# Redesigning a Minibinder Against the PLD Phosphodiesterase Domain-Containing Protein

The target is the PLD phosphodiesterase domain-containing protein from an Omnitrophica bacterium.

Target sequence: MALTKNRLPVGDWLTGAIKPNQVNVGTTPTPLPTTALNHRRSIIVYNNGSNTVYLGDANVTVGNGLPMPPGGSYSFKLDVGVVLYGVVASGTEDVRILEGS

Starting design, the first parent: GEEDEEFELAKEIYKAARKILEKFGDKLYSVMMDMAKNPNALKLMVDFFADMFHDSDREKIEKALEGIKSKEDVVAFFALLLELAAEQ

Structure prediction before any mutation:
């Protein structure tokens, strides 16, 4: 038995459309993720850490960022040219990422 | 027969799903398993995957994500995605 003839490229499409990642966010603005998915249109971020991560651009601070508490998550419609950053007050926090194109 | 063809196709789909997950590694398993336990994160994950497919597929995607409790459930979810993609 063989796959149908129209199924051949589907696996390549799906693997190219999704990219998981993990970033340890520190006290300086840390890109989420370090290397973005080509042609990315959306991103989910999830705080798998124990303290709040603050989200923003390259100038984000704990005073101006969007707070993402432990267990918190956000979805953004971000093209690949828009880099999301996180920052924490002290130490590092484990942020999990799922990008879609 | 048809039953043999369906069984072999299912095996090929699961094999392909495992290959995809090998490329993503353990990060994808842990992200999806942790997010599936959190109601707000689960909703975001449902929207993320469902937006890649036809509106009529949303319920299947949602139920499969709600049921994720193990790595094998993640494999089954990606097998579902491959099946849905092939039907488009």
């Amino acid at each position: 038995m063989a796959l149908t003839k129209n199924r051949l490229p589907v696996g390549d499409w799906l693997t190219g459309a999704i990219k998981p990642n993990q970033v340890n966010v520190g006290t300086t603005p840390t890109p989420l993720p370090t290397t973005a998915l080509n042609h990315r249109r959306s991103i989910i971020v999830y705080n798998n850490g124990s303290n709040t991560v603050y989200l923003g651009d390259a100038n984000v601070t704990v005073g101006n960022g969007l707070p993402m508490p432990p267990g918190g998550s956000y979805s953004f419609k971000l093209d690949v040219g828009v880099v999301l950053y996180g920052v924490v007050a002290s130490g590092t926090e484990d942020v999990r990422i799922l990008e879609g194109s | 027969g048809e039953e043999d063809e369906e069984f072999e196709l299912a095996k090929e789909i699961y094999k392909a799903a495992r290959k995809i997950l090998e490329k993503f590694g353990d990060k994808l398993y842990s992200v999806m398993m942790d997010m599936a336990k959190n109601p707000n994160a689960l909703k975001l994950m449902v929207d993320f995957f469902a937006d890649m497919f036809h509106d009529s597929d949303r319920e299947k995607i949602e139920k499969a994500l709600e049921g994720i409790k193990s790595k094998e459930d993640v494999v089954a979810f990606f097998a579902l995605l491959l099946e849905l993609a092939a039907e488009q």

All structures and binding outcomes here are computed, not measured, so experiments could show something different.

## 1. Ile20Tyr and Phe48Ile

Problem: Classify the effect of Ile20Tyr, in the binder's helix 1, together with Phe48Ile, in its helix 3, on interface affinity: enhancing, neutral, or detrimental?

Solution: Detrimental, and by a large margin, in the model's prediction. In the parent, Ile20 sits against the target's Gly11, Leu14 and Thr15, while Phe48 covers Ile18, Ile44, Leu98, Glu99 and Gly100. The variant gives no trustworthy placement, so its new contacts can't be read. One likely factor is that isoleucine is smaller than phenylalanine and lacks its ring, leaving that broad patch less well covered. The two substitutions were not separated. The parent stays as it was.

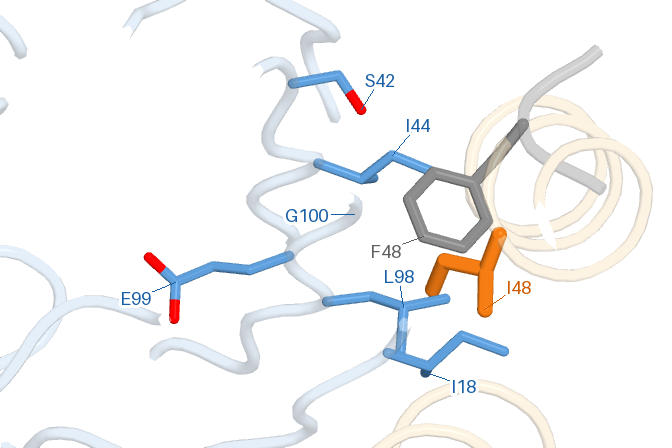
Close-up of Phe48Ile laid onto the earlier design's pose, with the old side chain gray, the new one orange and target residues Ile18, Ser42, Ile44, Leu98, Glu99 and Gly100 blue. Each close-up shows one of several predicted models, with close polar atoms joined by dashes; a bond that most other predictions lack is treated as absent in the text.

## 2. Lys27Phe and Phe48Tyr

Problem: Does the pair Lys27Phe, in helix 2, and Phe48Tyr, in helix 3, reduce binding to the target?

Solution: Yes, it is predicted to reduce it greatly. The parent's Lys27 hydrogen-bonds to the target's Asn21, and Phe48 rests on the same patch as before, from Ile18 to Gly100. The model can't settle on a position for the variant. Phenylalanine can't replace lysine's side-chain hydrogen bond, and tyrosine brings a polar hydroxyl to a largely greasy patch; either could plausibly hurt, and the pair doesn't show which does. The parent is unchanged.

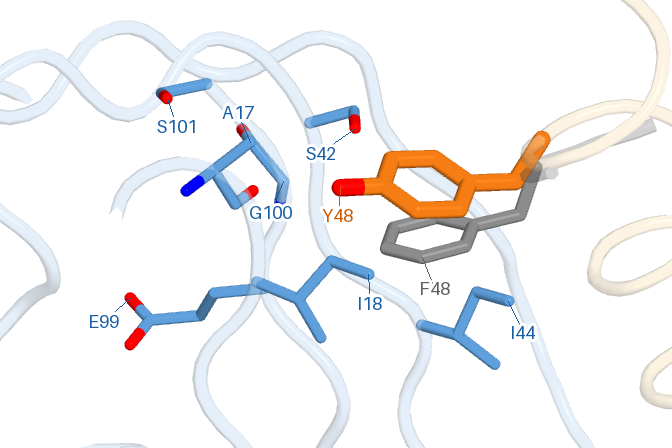
Close-up of Phe48Tyr laid onto the earlier design's pose, beside target residues Ala17, Ile18, Ser42, Ile44, Glu99, Gly100 and Ser101.

## 3. Ser30Pro and Asn38Gln

Problem: Do Ser30Pro, in helix 2, and Asn38Gln, in the loop that follows it, weaken or strengthen binding to the target?

Solution: They weaken it severely, according to the prediction. Ser30 hydrogen-bonds to the target's Arg96 in the parent, and the side chain of Asn38 does the same with the backbone of Gly71. No reliable arrangement emerges for the variant. Proline has no hydroxyl to offer Arg96 and tends to disrupt helices, so Ser30Pro is a reasonable suspect. Asn38Gln may contribute too, since glutamine is longer. The parent carries on without either substitution.

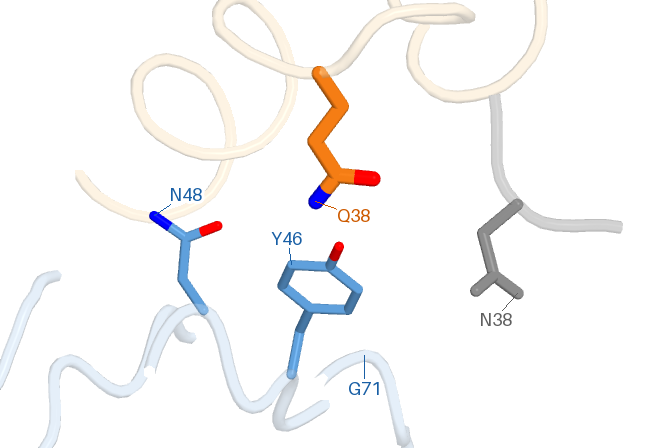
Close-up of Asn38Gln laid onto the earlier design's pose, with target residues Tyr46, Asn48 and Gly71.

## 4. Val31Thr

Problem: Classify the effect of Val31Thr, in helix 2, on interface affinity: enhancing, neutral, or detrimental?

Solution: Enhancing, by prediction. Val31 only lies against the target's Arg96; Thr31 keeps that contact and adds a hydrogen bond to the same residue. Threonine is close to valine in size but carries a hydroxyl, which probably suits a charged, polar neighbor better. The gain comes despite losses elsewhere: Lys27 gives up its hydrogen bond to Asn21, and Phe78 its contact with Ile18. Val31Thr is carried forward in the new parent.

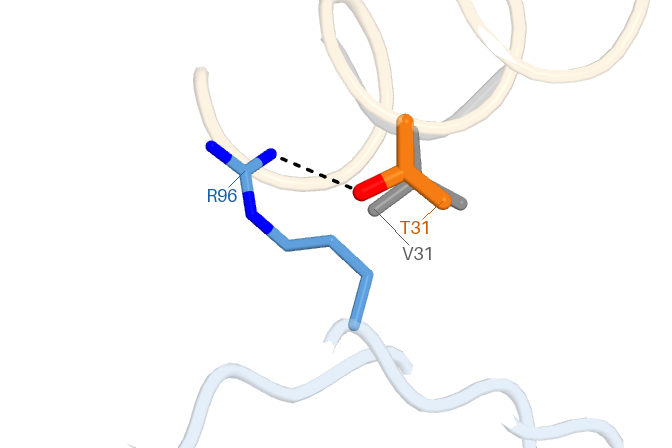
Close-up of Val31Thr beside target residue Arg96.

## 5. Phe24Leu and Asn40Gln

Problem: Does combining Phe24Leu, in helix 1, with Asn40Gln, in helix 3, reduce binding to the target?

Solution: No, the model expects it to increase binding. Phe24 touches the target's Thr15, Ile18 and Pro20; Leu24 keeps Thr15 and Pro20 but gives up Ile18. Residue 40 grazes Ser73 both before and after. Nearby, Lys23 now rests on Thr15, while Phe78 loses Leu14. These contacts don't clearly explain the improvement, and the credit can't be divided between the substitutions. Both join Val31Thr in the new parent.

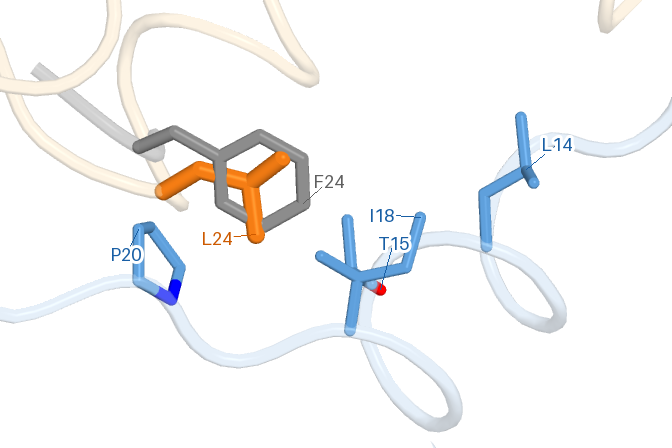
Close-up of Phe24Leu among target residues Leu14, Thr15, Ile18 and Pro20.

## 6. Thr31Gln and Leu82Ile

Problem: Do Thr31Gln, in helix 2, and Leu82Ile, in helix 5, weaken or strengthen binding to the target?

Solution: Predicted to weaken it, and heavily. Gln31 still lies against the target's Arg96, but its hydrogen bond now goes to the backbone of Ile97 instead of to Arg96. At the other site, Leu82 sits firmly on Val10 and Leu14, whereas Ile82 makes only glancing contact there and with Leu3. Lys27 also loses its contacts with Gln22 and its backbone hydrogen bond to Arg96. Met35 gains Ile44 and Phe49 gains Leu98, evidently without compensating. Glutamine's extra length may disturb the Arg96 arrangement, though Leu82Ile could matter as much. The parent keeps Thr31 and Leu82.

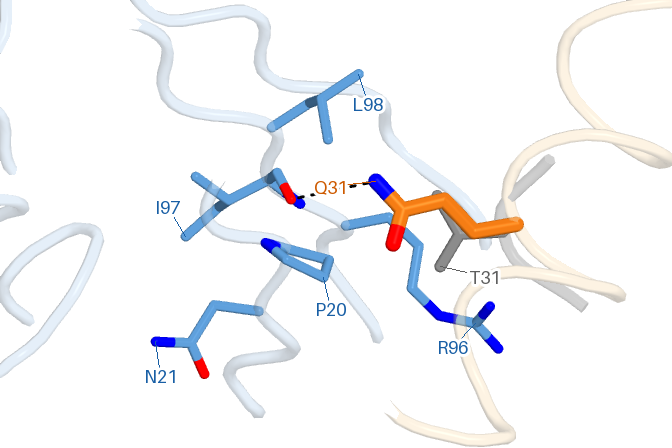
Close-up of Thr31Gln with target residues Pro20, Asn21, Arg96, Ile97 and Leu98.

## 7. Leu9Ser and Leu82Pro

Problem: Classify the effect of Leu9Ser, in helix 1, with Leu82Pro, in helix 5, on interface affinity: enhancing, neutral, or detrimental?

Solution: Detrimental, with a large predicted loss. Leu9 covers the target's Leu3 and Thr4 in the parent; Ser9 holds on to nothing steadily. Pro82 keeps Val10 but loses Leu14. The whole binder shifts: Lys27 trades Gln22 for Arg96, Ala41 leaves Tyr46, Met35 reaches Ile44 and Phe78 reaches Leu14. Small, polar serine is a poor stand-in for leucine beside Leu3, and proline may strain helix 5, so either substitution could be responsible. The parent does not change.

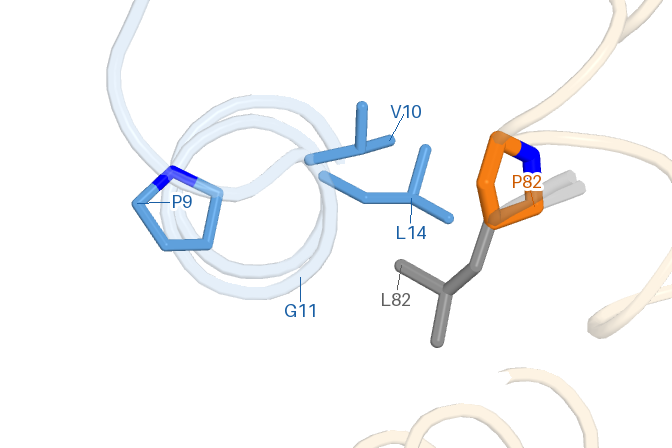
Close-up of Leu82Pro beside target residues Pro9, Val10, Gly11 and Leu14.

## 8. Glu83Phe

Problem: Does Glu83Phe, in helix 5, reduce binding to the target?

Solution: No, predicted binding holds at about the same level. Glu83 has only marginal contact with the target's Leu3, while Phe83 settles properly against it. Meanwhile, Met52 in helix 3 loses its contact with Trp13. One hydrophobic contact gained and another lost may roughly cancel. With no clear gain, the substitution is not carried forward.

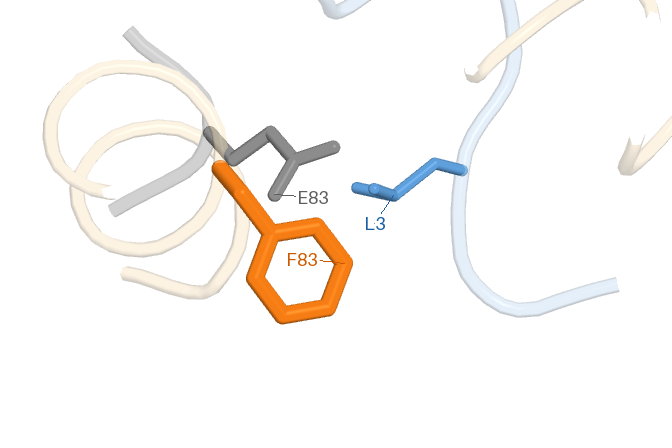
Close-up of Glu83Phe beside target residue Leu3.

## 9. Glu6Tyr and Phe49Leu

Problem: Do Glu6Tyr, in helix 1, and Phe49Leu, in helix 3, weaken or strengthen binding to the target?

Solution: They weaken it, with a large predicted drop. In the parent, Glu6 has no lasting contact with the target, but Phe49 lies on Ile18. The variant's modelled position is too uncertain to interpret. Leucine offers less surface than phenylalanine, which makes the loss at Ile18 a plausible cause, but Glu6Tyr can't be cleared. The parent retains Glu6 and Phe49.

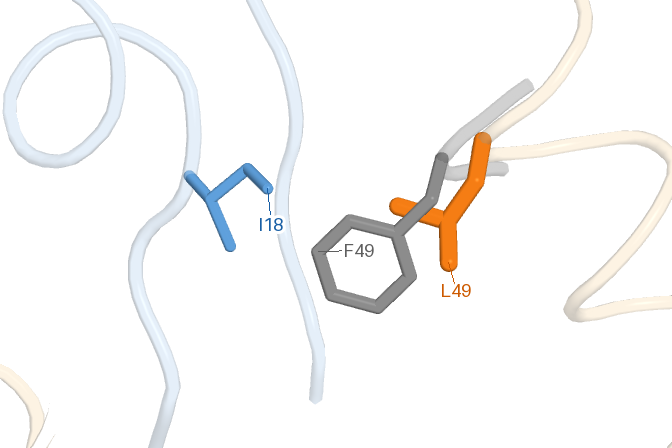
Close-up of Phe49Leu beside target residue Ile18.

## 10. Leu24Ile and Ala85Ser

Problem: Classify the effect of Leu24Ile, in helix 1, plus Ala85Ser, in helix 5, on interface affinity: enhancing, neutral, or detrimental?

Solution: Detrimental, the model predicts, though less drastically than in the variant before. Ile24 keeps the target's Thr15 and Pro20 and adds Ile18. Ser85 stays against Trp13, as Ala85 does, and hydrogen-bonds to it. Met35 gains Ile44 and Phe78 gains Ile18; the one listed loss is Lys27's backbone hydrogen bond to Arg96. On contacts alone this looks like an improvement, so they don't explain the result. The parent keeps Leu24 and Ala85.

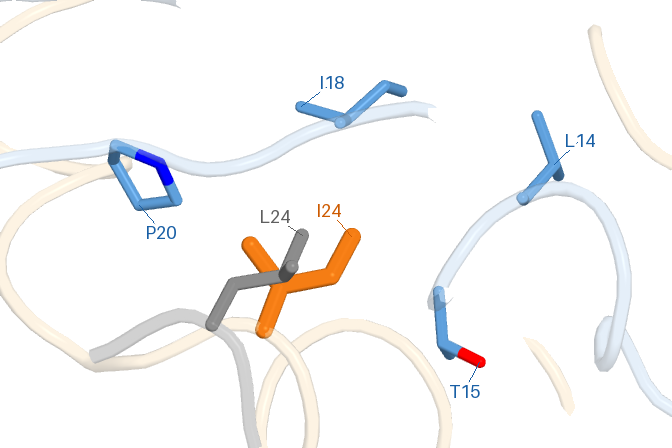
Close-up of Leu24Ile with target residues Leu14, Thr15, Ile18 and Pro20.

## 11. Leu44Thr

Problem: Does Leu44Thr, in helix 3, reduce binding to the target?

Solution: Yes, the prediction is a clear reduction. The binder's Leu44 lies across the target's Ser73, Tyr74 and Ser75. Thr44 keeps both serines, hydrogen-bonds to Ser73 and touches the target's own Ile44, but loses Tyr74. Phe48 and Phe49 both lose Ile18, while Leu9 picks up Lys5. Threonine is smaller and more polar than leucine, so it probably fills this site less well, and the added hydrogen bond doesn't make up for it. Leu44 remains in the parent.

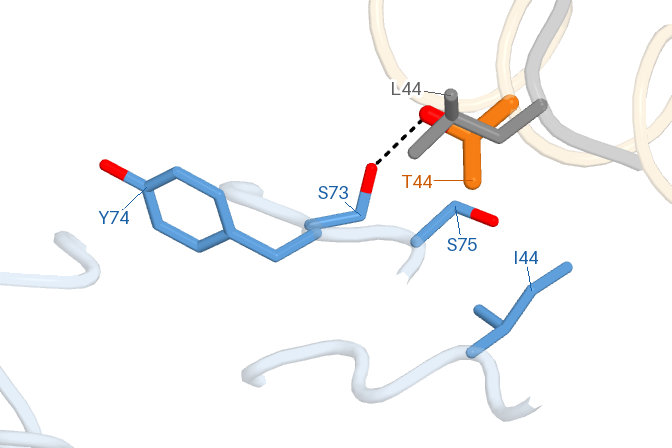
Close-up of the binder's Leu44Thr beside target residues Ile44, Ser73, Tyr74 and Ser75.

## 12. Ala41Tyr and Ala86Pro

Problem: Do Ala41Tyr, in helix 3, and Ala86Pro, in helix 5, weaken or strengthen binding to the target?

Solution: A strong weakening is predicted. Ala41 nestles against the target's Tyr46; Tyr41 lands on Gly72 and Ser73 instead. Pro86 reaches Trp13, where Ala86 only skims Arg7. Lys27 gains Arg96, Thr31 gains Tyr46 and Met35 gains Ile44, but Asn38 loses its hydrogen bond to the Gly71 backbone and Phe48 loses Ile18. Tyrosine is far bulkier than alanine and may push neighboring contacts out of place, although Ala86Pro could share the blame. Neither substitution enters the parent.

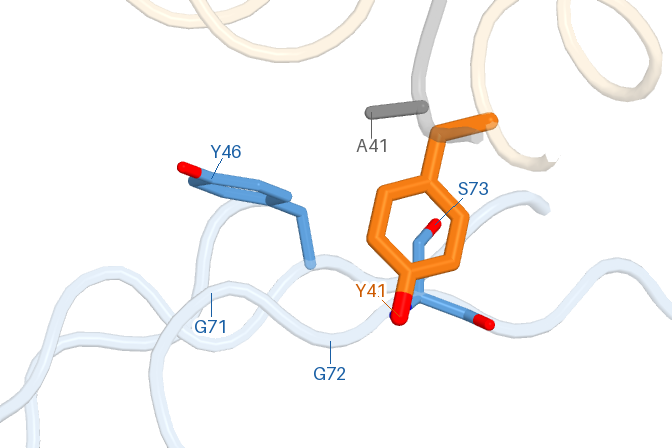
Close-up of Ala41Tyr with target residues Tyr46, Gly71, Gly72 and Ser73.

## 13. Ala16Glu and Lys19Arg

Problem: Classify the effect of Ala16Glu and Lys19Arg, both in helix 1, on interface affinity: enhancing, neutral, or detrimental?

Solution: Enhancing, by prediction. Neither Ala16 nor Lys19 has a steady partner on the target. Arg19 forms a salt bridge with the target's Asp12, while Glu16 places a second negative charge near that same aspartate, which should be unfavorable if anything. The opposite charges of Arg19 and Asp12 are therefore the likelier source of the gain, but the pair was never split. Both substitutions are carried forward, joining Phe24Leu, Val31Thr and Asn40Gln in the new parent.

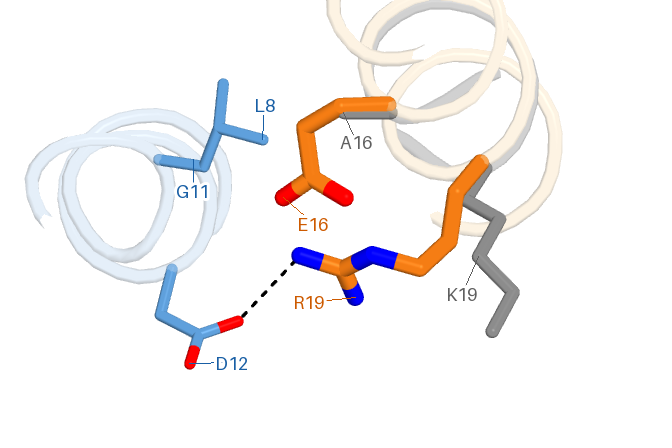
Close-up of Ala16Glu and Lys19Arg beside target residues Leu8, Gly11 and Asp12.

## 14. Leu24Ile and Phe48Trp

Problem: Does pairing Leu24Ile, in helix 1, with Phe48Trp, in helix 3, reduce binding to the target?

Solution: Yes, and the predicted reduction is large. Trp48 keeps every target neighbor of Phe48 and adds a hydrogen bond to Ser42; Ile24 keeps Thr15 and Pro20. Ile20 gains Leu14, Met35 gains Ile44 and Asp51 gains a salt bridge with Lys77. Against that, Lys27 loses hydrogen bonds to Gln22 and Arg96, and Asp34 loses one to Asn48. Tryptophan's greater bulk may disturb the surrounding fit, but the contacts don't settle it, and Leu24Ile may contribute. The parent is kept.

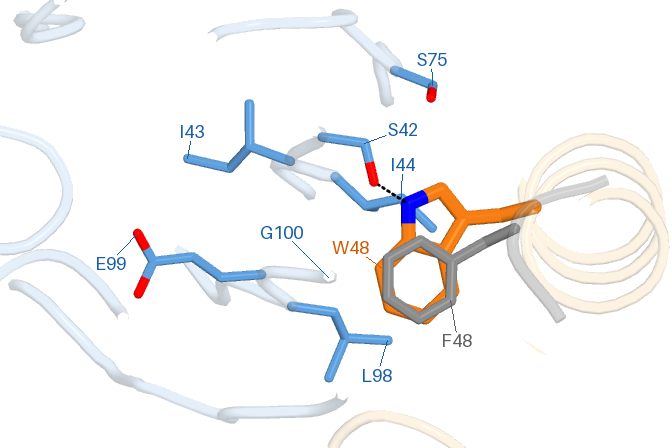
Close-up of Phe48Trp among target residues Ser42, Ile43, Ile44, Ser75, Leu98, Glu99 and Gly100.

## 15. Leu24Trp and Asp34Thr

Problem: Do Leu24Trp, in helix 1, and Asp34Thr, in helix 2, weaken or strengthen binding to the target?

Solution: Neither; predicted binding is steady. Trp24 keeps the target's Thr15 and Pro20 and adds Ile18. Thr34 gives up Asp34's hydrogen bond to Asn48 and lies against Tyr46 instead. Met45 gains Leu98 and Phe78 gains Leu14, while Lys23 loses Thr15 and Ala86 loses its backbone hydrogen bond to Arg7. Hydrophobic gains may be offsetting polar losses. The parent keeps Leu24 and Asp34.

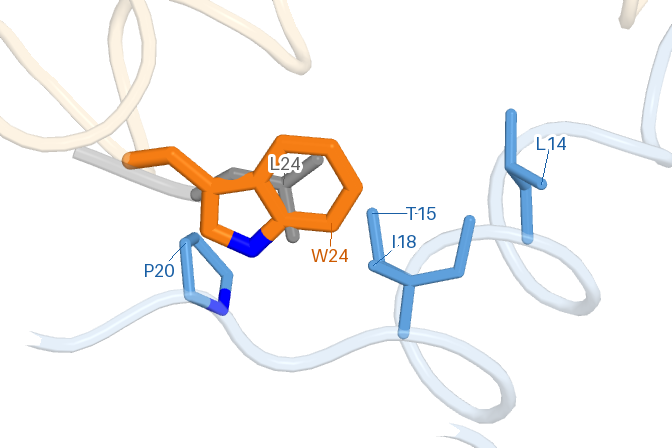
Close-up of Leu24Trp with target residues Leu14, Thr15, Ile18 and Pro20.

## 16. Lys23Glu

Problem: Classify the effect of Lys23Glu, in helix 1, on interface affinity: enhancing, neutral, or detrimental?

Solution: Neutral, as far as the model can tell. Lys23 rests against the target's Thr15, and Glu23 does the same. Reversing the charge changes little, probably because threonine is uncharged and the contact doesn't depend on the sign. Lys23 stays in the parent.

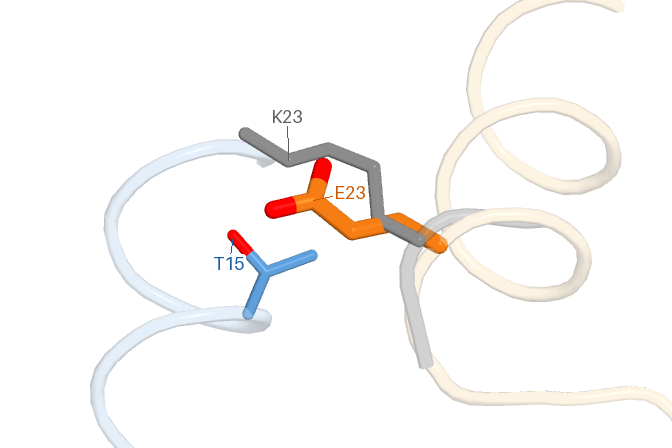
Close-up of Lys23Glu beside target residue Thr15.

## 17. Ala86Leu

Problem: Does Ala86Leu, near the end of helix 5, reduce binding to the target?

Solution: No, binding is predicted to hold. In the parent, Ala86 touches the target's Leu3, and its backbone hydrogen-bonds to Arg7. Leu86 gives up both and sits on Val10 instead. Ile13 also loses Leu3, and Asp34 its hydrogen bond to Asn48. Leucine's larger greasy surface against Val10 may balance what is lost. The parent keeps Ala86.

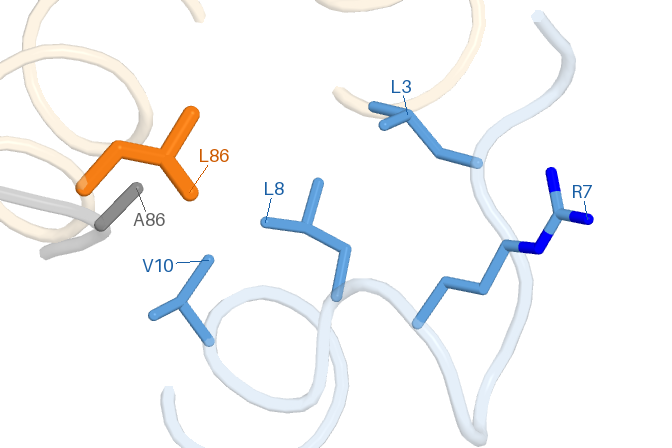
Close-up of Ala86Leu with target residues Leu3, Arg7, Leu8 and Val10.

## 18. Phe78Glu

Problem: Does Phe78Glu, in helix 5, weaken or strengthen binding to the target?

Solution: Weakens, with a large predicted loss. Phe78 makes only slight contact with the target's Ile18 in the parent, and the variant yields no dependable position. A negative charge is a poor replacement for an aromatic ring in greasy surroundings, but so slight a contact doesn't fully explain so large a drop. Phe78 stays.

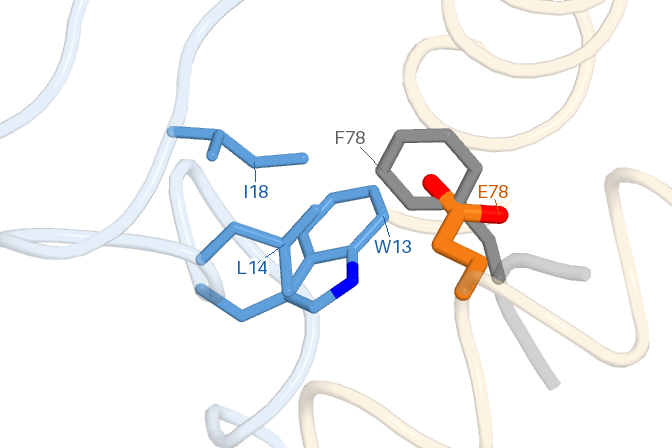
Close-up of Phe78Glu with target residues Trp13, Leu14 and Ile18.

## The best design

The last parent standing is the overall best. It carries Ala16Glu, Lys19Arg, Phe24Leu, Val31Thr and Asn40Gln, and is predicted to bind far better than the starting design.

Final design: GEEDEEFELAKEIYKEARRILEKLGDKLYSTMMDMAKNPQALKLMVDFFADMFHDSDREKIEKALEGIKSKEDVVAFFALLLELAAEQ

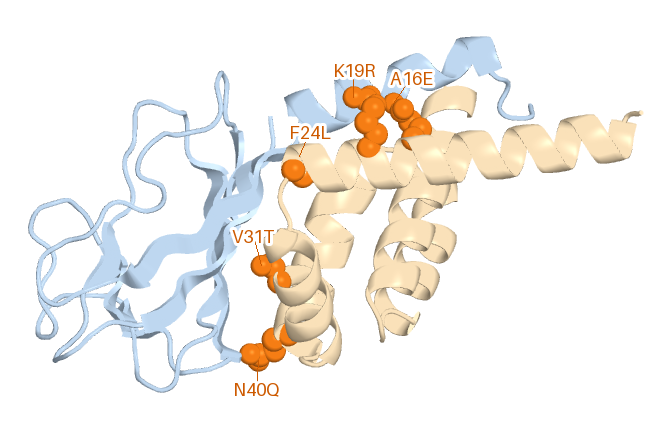
The whole final complex, with the target pale blue, the binder pale orange and the side chains that differ from the start shown as orange spheres.

## What this target wants from a binder

The predictions favor a hydrophobic core built on helix 3. Phe48 covers the target's Ile18, Ile44 and Leu98, and isoleucine, tyrosine and tryptophan all fare far worse there, though always alongside a second substitution. Phe49, on Ile18, also looks worth keeping, with the same doubt. Leu44 is on firmer ground: changed alone to threonine, it costs predicted binding even while gaining a hydrogen bond.

Around that core, polar side chains need to match their partners. At position 31, beside Arg96, threonine alone improves on valine, while glutamine appears in a much poorer pair. Ser30 and Asn38 supply further hydrogen bonds, to Arg96 and the Gly71 backbone. Near Asp12, a positive charge that can reach it, as Arg19 does, is the likely asset; the neighboring Glu16 is better seen as tolerated than as a model to copy.

Helix 1 and helix 5 complete the grip. Position 24 accepts leucine, and tryptophan holds level in a pair, but isoleucine sits in two losing pairs. Leu82, on Val10 and Leu14, is best left alone on present evidence. Positions 23, 83 and 86 have more freedom: Lys23Glu, Glu83Phe and Ala86Leu each leave the prediction about where it was.

What to avoid, then, is a charge at position 78, where glutamate alone is very costly, and extra bulk at Ala41, which is suspect but untested by itself. Proline within the helices also deserves caution, since every pair containing one falls far behind. Finally, an added contact is not proof of a better binder: several variants gain contacts and are still predicted to bind less well.